The target is the acyl-coenzyme A thioesterase THEM4.

Target sequence: MENPFGFQVKPEIKNGGEFVYIECTPAEHLQGWANILHGGILSTLLDEAITYVGISTFNQPAVTAQLEVRFRNPAPTCVKLHVCAERIKVSKRLVEAKAAVTLGDGTLIATGTGKVMPVSESFAPKSP

Starting binder sequence: MSKEEVKERVLAELKKKFGEEYEVKSLVMNPEEDEKGPYYLAIGLLTDPKGKEYPFPYEAPVNQ

A model of the two together, with the target as the first chain:
């Protein structure tokens, strides 16, 4: 049984992390109200796509330092969602990205912007 | 720029960026506004050579 909050779909990474694409069909139990997908799940999808833009750009582990989400339309459970993130700006320690969650027909469900930072040796335990 | 002019610009930019691998089928234009003024969040329906469709967002400012 898959983790109900873990997304098992591997992202597609394009052009060295310029675009990240994720598909998933959230299960019925992830609803917040009456077959409407919980907003926290939408936020998680956006965050995952944005973080992968950073990971693939830095080619190392990375963390989202900032995420801003806007909810535009309710999303039903059990319907395939499309999450696409685009790299907006690259600097030495920071990648900025934007993402959207849509239905297959292009209906806009949610948008997000985020800032992603690499996990450097300064964040890792040092070996004596 | 008019909505139609912005749409034509977005189509051209998406085709320039993705047209070697993808066919840009259509756009869904969503008007938006931020601190820098009005823009569109366009959702392009891109199709790869195997027929798989990808809705890709693209931000397009209304002004040049």
């Amino acid at each position: 049984m898959e983790n109900p909050f873990g997304f098992q779909v591997k992202p597609e990474i394009k052009n060295g992390g310029e675009f990240v694409y994720i598909e998933c069909t959230p299960a019925e139990h992830l609803q917040g109200w009456a077959n409407i997908l919980h907003g926290g799940i939408l936020s998680t999808l956006l965050d995952e796509a944005i973080t992968y833009v950073g990971i693939s750009t830095f080619n190392q582990p990375a963390v989202t330092a900032q995420l801003e989400v806007r909810f535009r339309n309710p999303a039903p459970t059990c319907v395939k969602l499309h999450v696409c993130a685009e790299r907006i700006k690259v600097s030495k320690r920071l990648v900025e990205a934007k993402a959207a969650v849509t239905l297959g027909d292009g209906t806009l469900i949610a948008t997000g912007t985020g800032k992603v930072m690499p996990v450097s040796e300064s964040f890792a335990p040092k070996s004596p | 720029m008019s909505k139609e002019e912005v749409k034509e610009r977005v189509l051209a930019e998406l085709k320039k960026k993705f047209g070697e691998e993808y066919e840009v089928k259509s756009l869904v234009m969503n008007p938006e506004e931020d601190e820098k003024g009005p823009y569109y969040l366009a959702i392009g329906l891109l199709t790869d050579p195997k027929g798989k469709e990808y809705p890709f967002p693209y931000e397009a400012p209304v002004n040049q």

All structures and outcomes here are computed, from models evaluated where the two proteins meet, and none is measured.

## Variant 1: position 45

Changing the binder's L to F at position 45 improves predicted binding, and this variant becomes the running best. From strand 2, either side chain only grazes the target loop at G104, D105 and G106. The flat ring may fit this glycine-rich surface better, but the contacts show no clear cause.

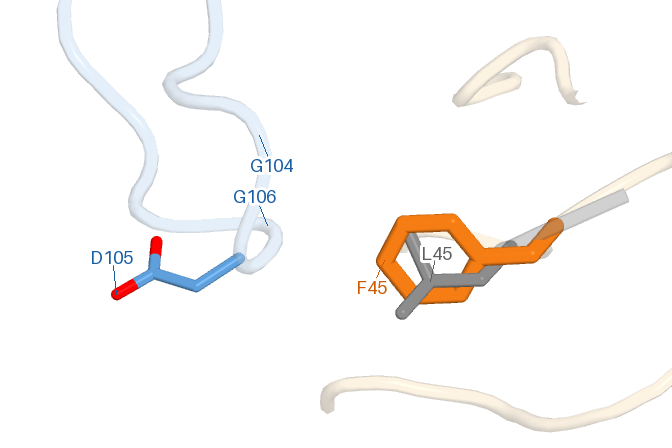
L to F at position 45, with the old side chain in gray, the new one in orange and target residues G104, D105 and G106 in blue. Only one of the repeated predictions is pictured each time, with dashes for its possible hydrogen bonds; the text counts only contacts that most of the models share.

## Variant 2: positions 30 and 52

N to K at position 30 with K to R at position 52 is predicted to destabilize the complex greatly, so neither is kept. In the running best, N30 on strand 1 rests against target L108, while K52 on strand 3 forms salt bridges with target E12 and E23. The variant cannot be placed reliably on the target, and either change could be responsible.

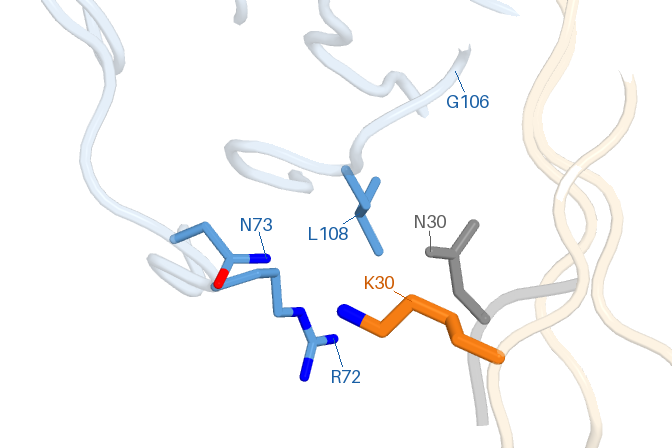
N to K at position 30, overlaid on the earlier design's pose, near target R72, N73, G106 and L108.

## Variant 3: positions 43 and 56

With I to L at position 43 and F to M at position 56, predicted binding is reduced and the running best stands. Binder I43 on strand 2 lies against target T102 and G106, and F56 on strand 3 covers target F19, C84 and E86. Both replacements remain hydrophobic, so shape may matter, but the new pose is too uncertain to tell.

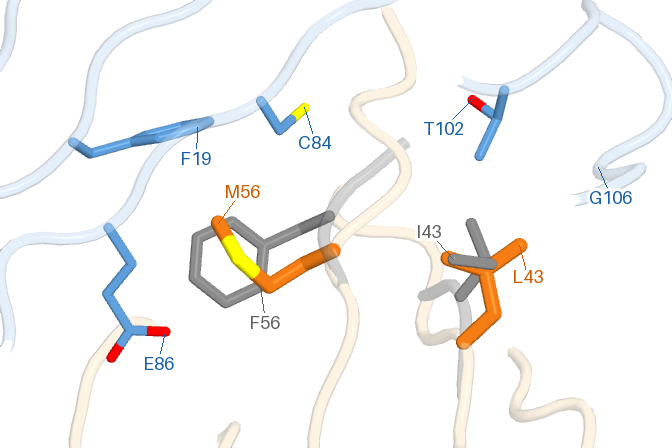
I to L at position 43 and F to M at position 56, with target F19, C84, E86, T102 and G106.

## Variant 4: positions 54 and 56

Pairing Y to F at position 54 with F to H at position 56 sharply reduces predicted binding, and both changes are dropped. On strand 3, binder Y54 hydrogen bonds to target E12 and nestles against target K14, F19 and Y21. Phenylalanine lacks the hydroxyl for that bond, while histidine makes position 56 smaller and more polar. Either could hurt, though there is no dependable pose to confirm it.

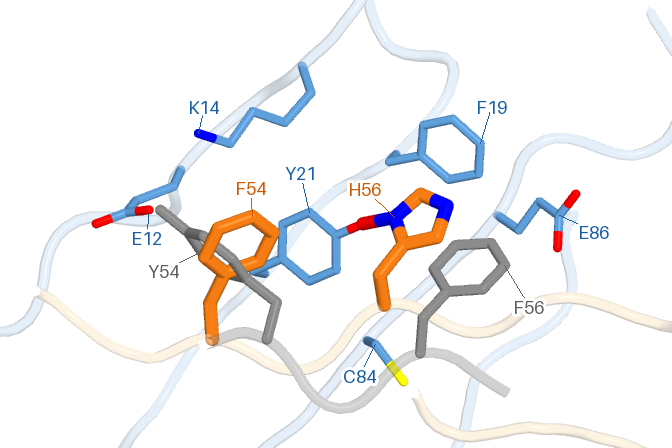
Y to F at position 54 and F to H at position 56, with target E12, K14, F19, Y21, C84 and E86.

## Variant 5: position 57

P to L at position 57 is predicted to destabilize the complex, leaving the running best as it is. The strand 3 proline sits against the target's small C84 and A100 side chains. A longer side chain may fit poorly in this arrangement, but the variant's placement is unresolved.

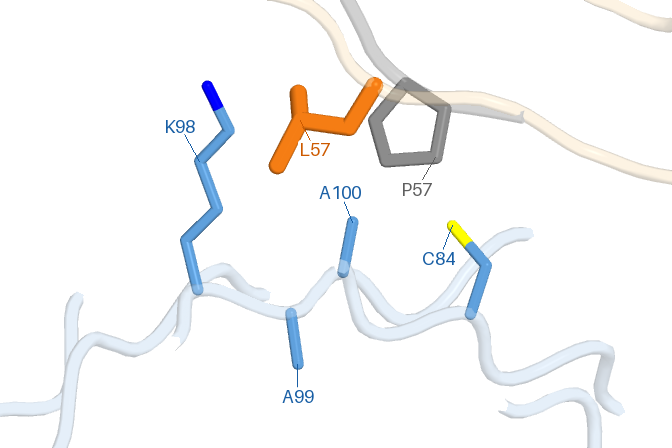
P to L at position 57, beside target C84, K98, A99 and A100.

## Variant 6: positions 43 and 57

When I to H at position 43 accompanies P to L at position 57, predicted binding is improved, and both are carried forward. Where I43 leaned on target T102 and G106, H43 hydrogen bonds to the G106 backbone and touches target L108. An exposed loop backbone offers polar partners that isoleucine cannot use. Binder L57 keeps the proline's contact with target A100 and trades C84 for T111.

The binder also shifts. Its F45 settles against target H82 and G104, and its K17 reaches target F19, which binder L46, Y54 and F56 all leave. Since L57 alone was unfavorable, H43 appears to support a pose that accommodates it, although H43 is not tested by itself.

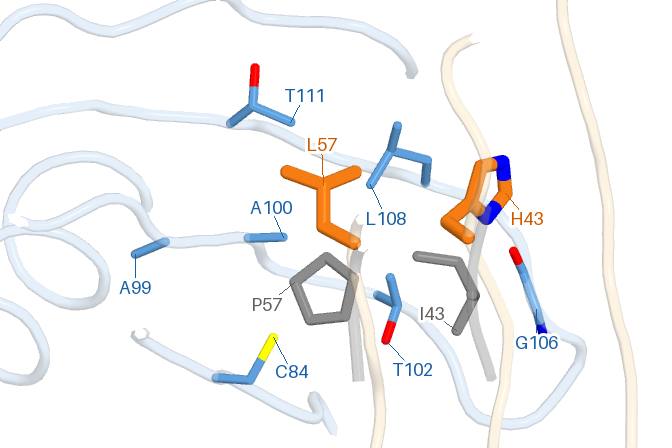
I to H at position 43 and P to L at position 57, with target C84, A100, T102, G106, L108 and T111.

## Variant 7: position 30

After N to S at position 30, predicted binding is essentially unchanged, and N30 stays. In the shifted pose, neither side chain makes lasting contact with the target, which probably explains the indifference.

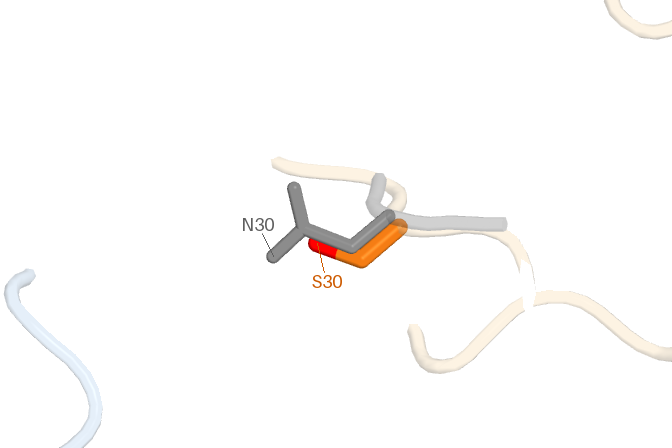
N to S at position 30, with no target residue near enough to draw.

## Variant 8: position 45

F to Y at position 45 reduces predicted binding and is not adopted. The tyrosine hydrogen bonds to target T102 and the backbone of target L103, replacing phenylalanine's packing against H82 and G104. The new bonds may not repay the cost of taking a hydroxyl out of water.

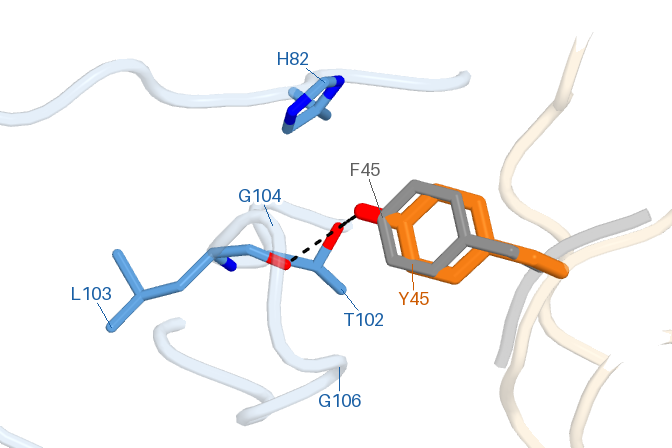
F to Y at position 45, among target H82, T102, L103, G104 and G106.

## Variant 9: position 18

F to H at position 18 is predicted to stabilize the complex and joins the running best. Both rings reach from helix 1 to target F19. Histidine preserves that contact with a smaller, more polar ring, but the contacts alone do not account for the gain.

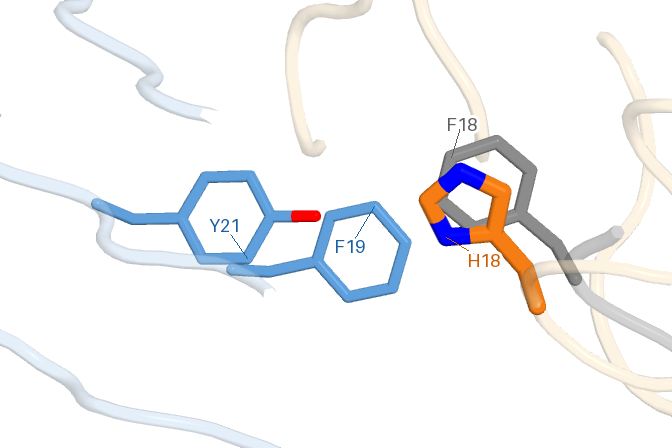
F to H at position 18, next to target F19 and Y21.

## Variant 10: positions 21 and 58

Together, E to D at position 21 and Y to H at position 58 improve predicted binding, giving a new running best. Binder position 21 lies in a loop with no persistent target contact, and position 58 on strand 3 only brushes target K98 before and after. The benefit has no evident structural cause and cannot be assigned to either change.

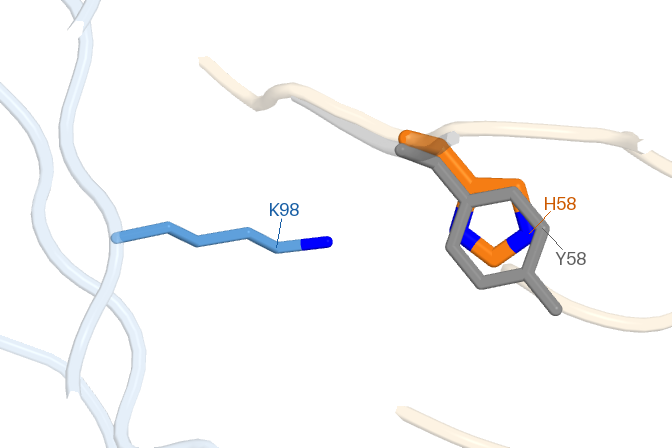
Y to H at position 58, near target K98.

## Variant 11: positions 45 and 54

F to L at position 45 plus Y to F at position 54 is predicted to destabilize the complex strongly, and the pair is discarded. Binder L45 meets target D105 and G106 instead of H82 and G104. Binder F54 stays against target K14 and Y21 but lacks tyrosine's hydrogen bonds to target E12 and K14. Losing these charged partners plausibly contributes, though this variant does not separate the changes.

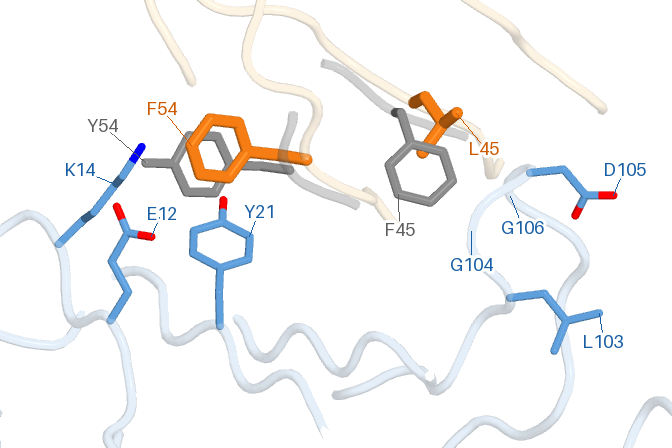
F to L at position 45 and Y to F at position 54, with target E12, K14, Y21 and L103 through G106.

## Variant 12: positions 18 and 43

With H to W at position 18 and H to Y at position 43, predicted binding is greatly reduced, so both histidines remain. Binder W18 touches target Y21 as well as F19. Binder Y43 still reaches target L108 but loses the bond to the G106 backbone, and binder Y54 no longer bonds to target K14. The bulkier rings may disturb the polar fit, though their separate effects are unknown.

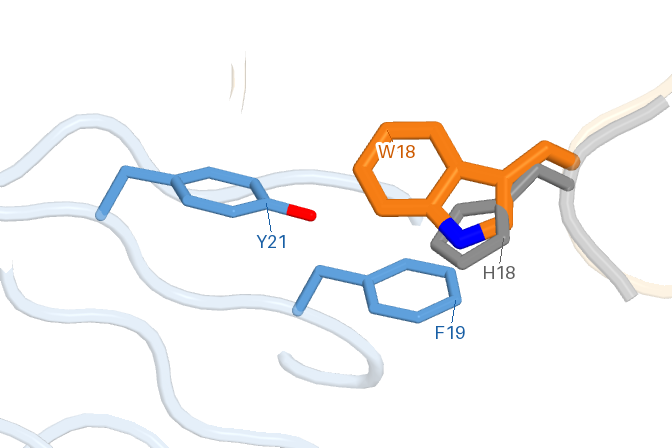
H to W at position 18, beside target F19 and Y21.

## Variant 13: position 45

F to V at position 45 leaves predicted binding about the same, and the running best keeps F45. Valine gives up the packing against target H82 and G104 and merely skims the loop from G104 to G106. That packing therefore seems dispensable here, which suggests that tyrosine's penalty comes from its added hydroxyl.

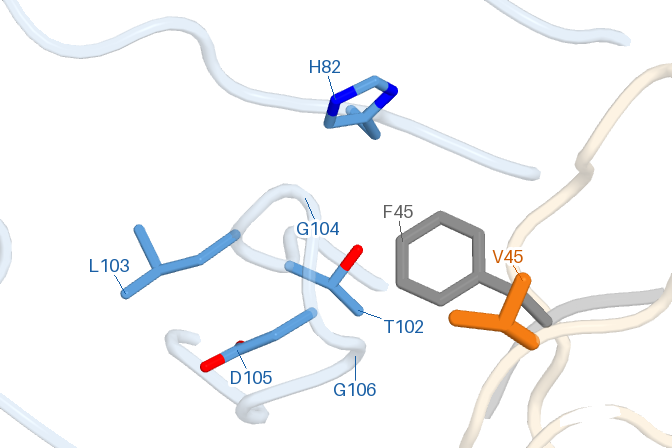
F to V at position 45, with target H82 and T102 through G106.

## Variant 14: position 54

On its own, Y to F at position 54 reduces predicted binding and is set aside. The ring still lies against target E12, K14 and Y21, but the hydrogen bonds to E12 and K14 disappear, pointing to the hydroxyl as the useful feature. The loss is milder than in variant 11, implying that L45 adds a cost there.

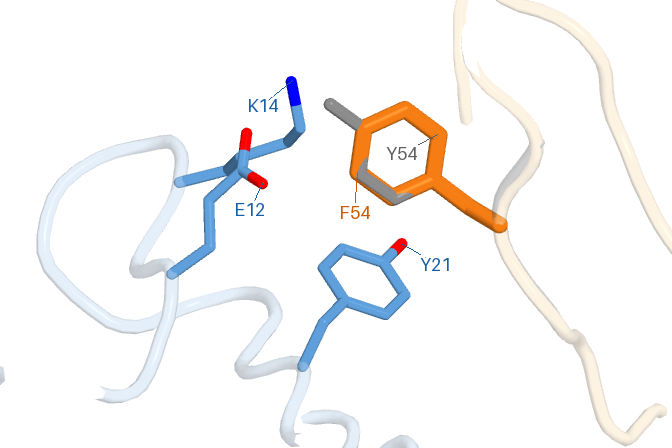
Y to F at position 54, among target E12, K14 and Y21.

## Variant 15: positions 45 and 57

Combining F to L at position 45 with L to K at position 57 is predicted to destabilize the complex severely, and neither is retained. In the running best, F45 meets target H82 and G104, and L57 meets target A100 and T111. A charged lysine may be ill suited to the latter, uncharged patch, but no trustworthy pose emerges and L45 may share the blame.

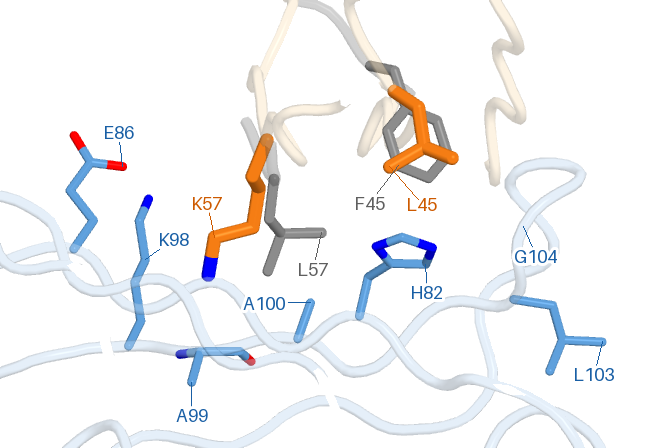
F to L at position 45 and L to K at position 57, with target H82, E86, K98, A100 and G104.

## Variant 16: positions 54 and 58

Y to W at position 54 and H to W at position 58 together reduce predicted binding by a wide margin, and the running best holds. Binder W54 touches target E12 and Y21 but loses tyrosine's hydrogen bonds and its contact with target K14. Binder W58 lightly touches target E86 as well as K98. A close approach of like charges, binder K17 and target K98, also disappears, but any relief is apparently outweighed, perhaps by the losses at position 54.

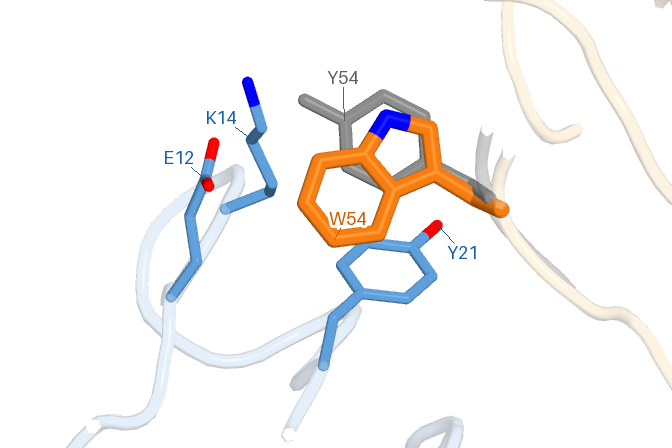
Y to W at position 54, facing target E12, K14 and Y21.

## Variant 17: position 22

With Y to Q at position 22, predicted binding is effectively unchanged, so Y22 is kept. Either loop residue makes only glancing contact with target K14. Binder Y54 loses its hydrogen bond to K14 at no apparent cost, suggesting that its bond to target E12 matters more.

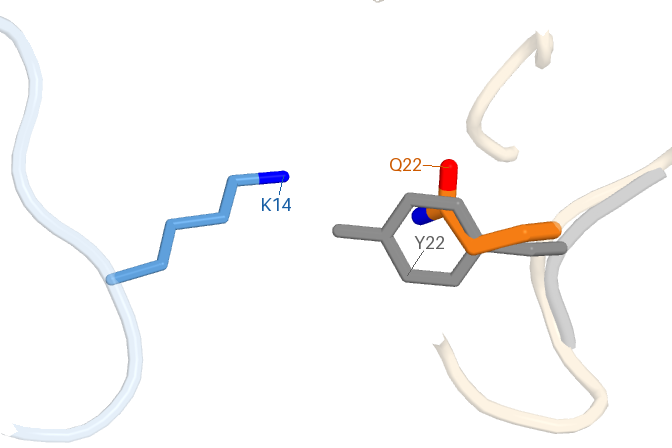
Y to Q at position 22, near target K14.

## Overall result

The best design is variant 10, whose predicted binding is greatly improved over the start and whose interface is modelled with confidence. It carries F to H at position 18, E to D at position 21, I to H at position 43, L to F at position 45, P to L at position 57 and Y to H at position 58.

Final binder sequence: MSKEEVKERVLAELKKKHGEDYEVKSLVMNPEEDEKGPYYLAHGFLTDPKGKEYPFLHEAPVNQ

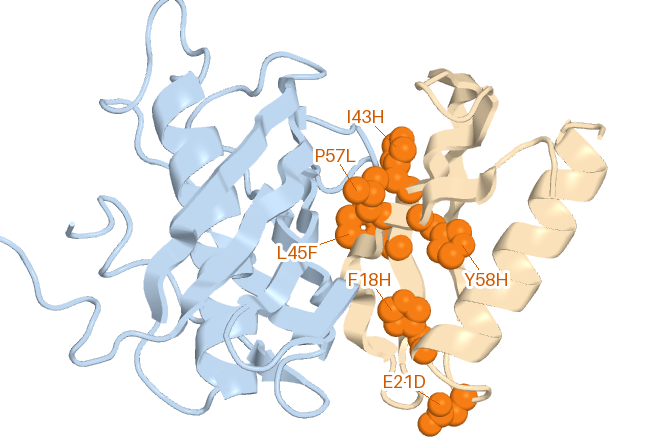
The whole final complex, with the target in pale blue, the binder in pale orange and side chains that differ from the start as orange spheres.

## What the predictions favor

On binder strand 3, the predictions favor tyrosine at position 54, with its ring against target K14 and Y21 and its hydroxyl bonded to target E12. They also favor H43 and L57 as a pair: a polar ring for the target's G106 backbone and a hydrophobic side chain for its A100 and T111. Position 45 suits phenylalanine and tolerates valine, while position 18 prefers histidine to phenylalanine beside target F19. Binder D21 and H58 help when introduced together, for unclear reasons.

Salt bridges join binder K17, E32 and K52 to target E86, R72 and E12, respectively. Binder L41 rests on target L108, and binder P55 on target Y21, H82 and C84. None of these binder residues is changed in isolation, so their importance is inferred from the model.

The predictions argue against removing the hydroxyl at position 54, placing tyrosine or leucine at 45, and introducing L57 without H43. Larger rings at 18, 43, 54 and 58 and lysine at 57 also look unfavorable, though only paired changes support this. Added contacts or hydrogen bonds do not by themselves ensure improved predicted binding.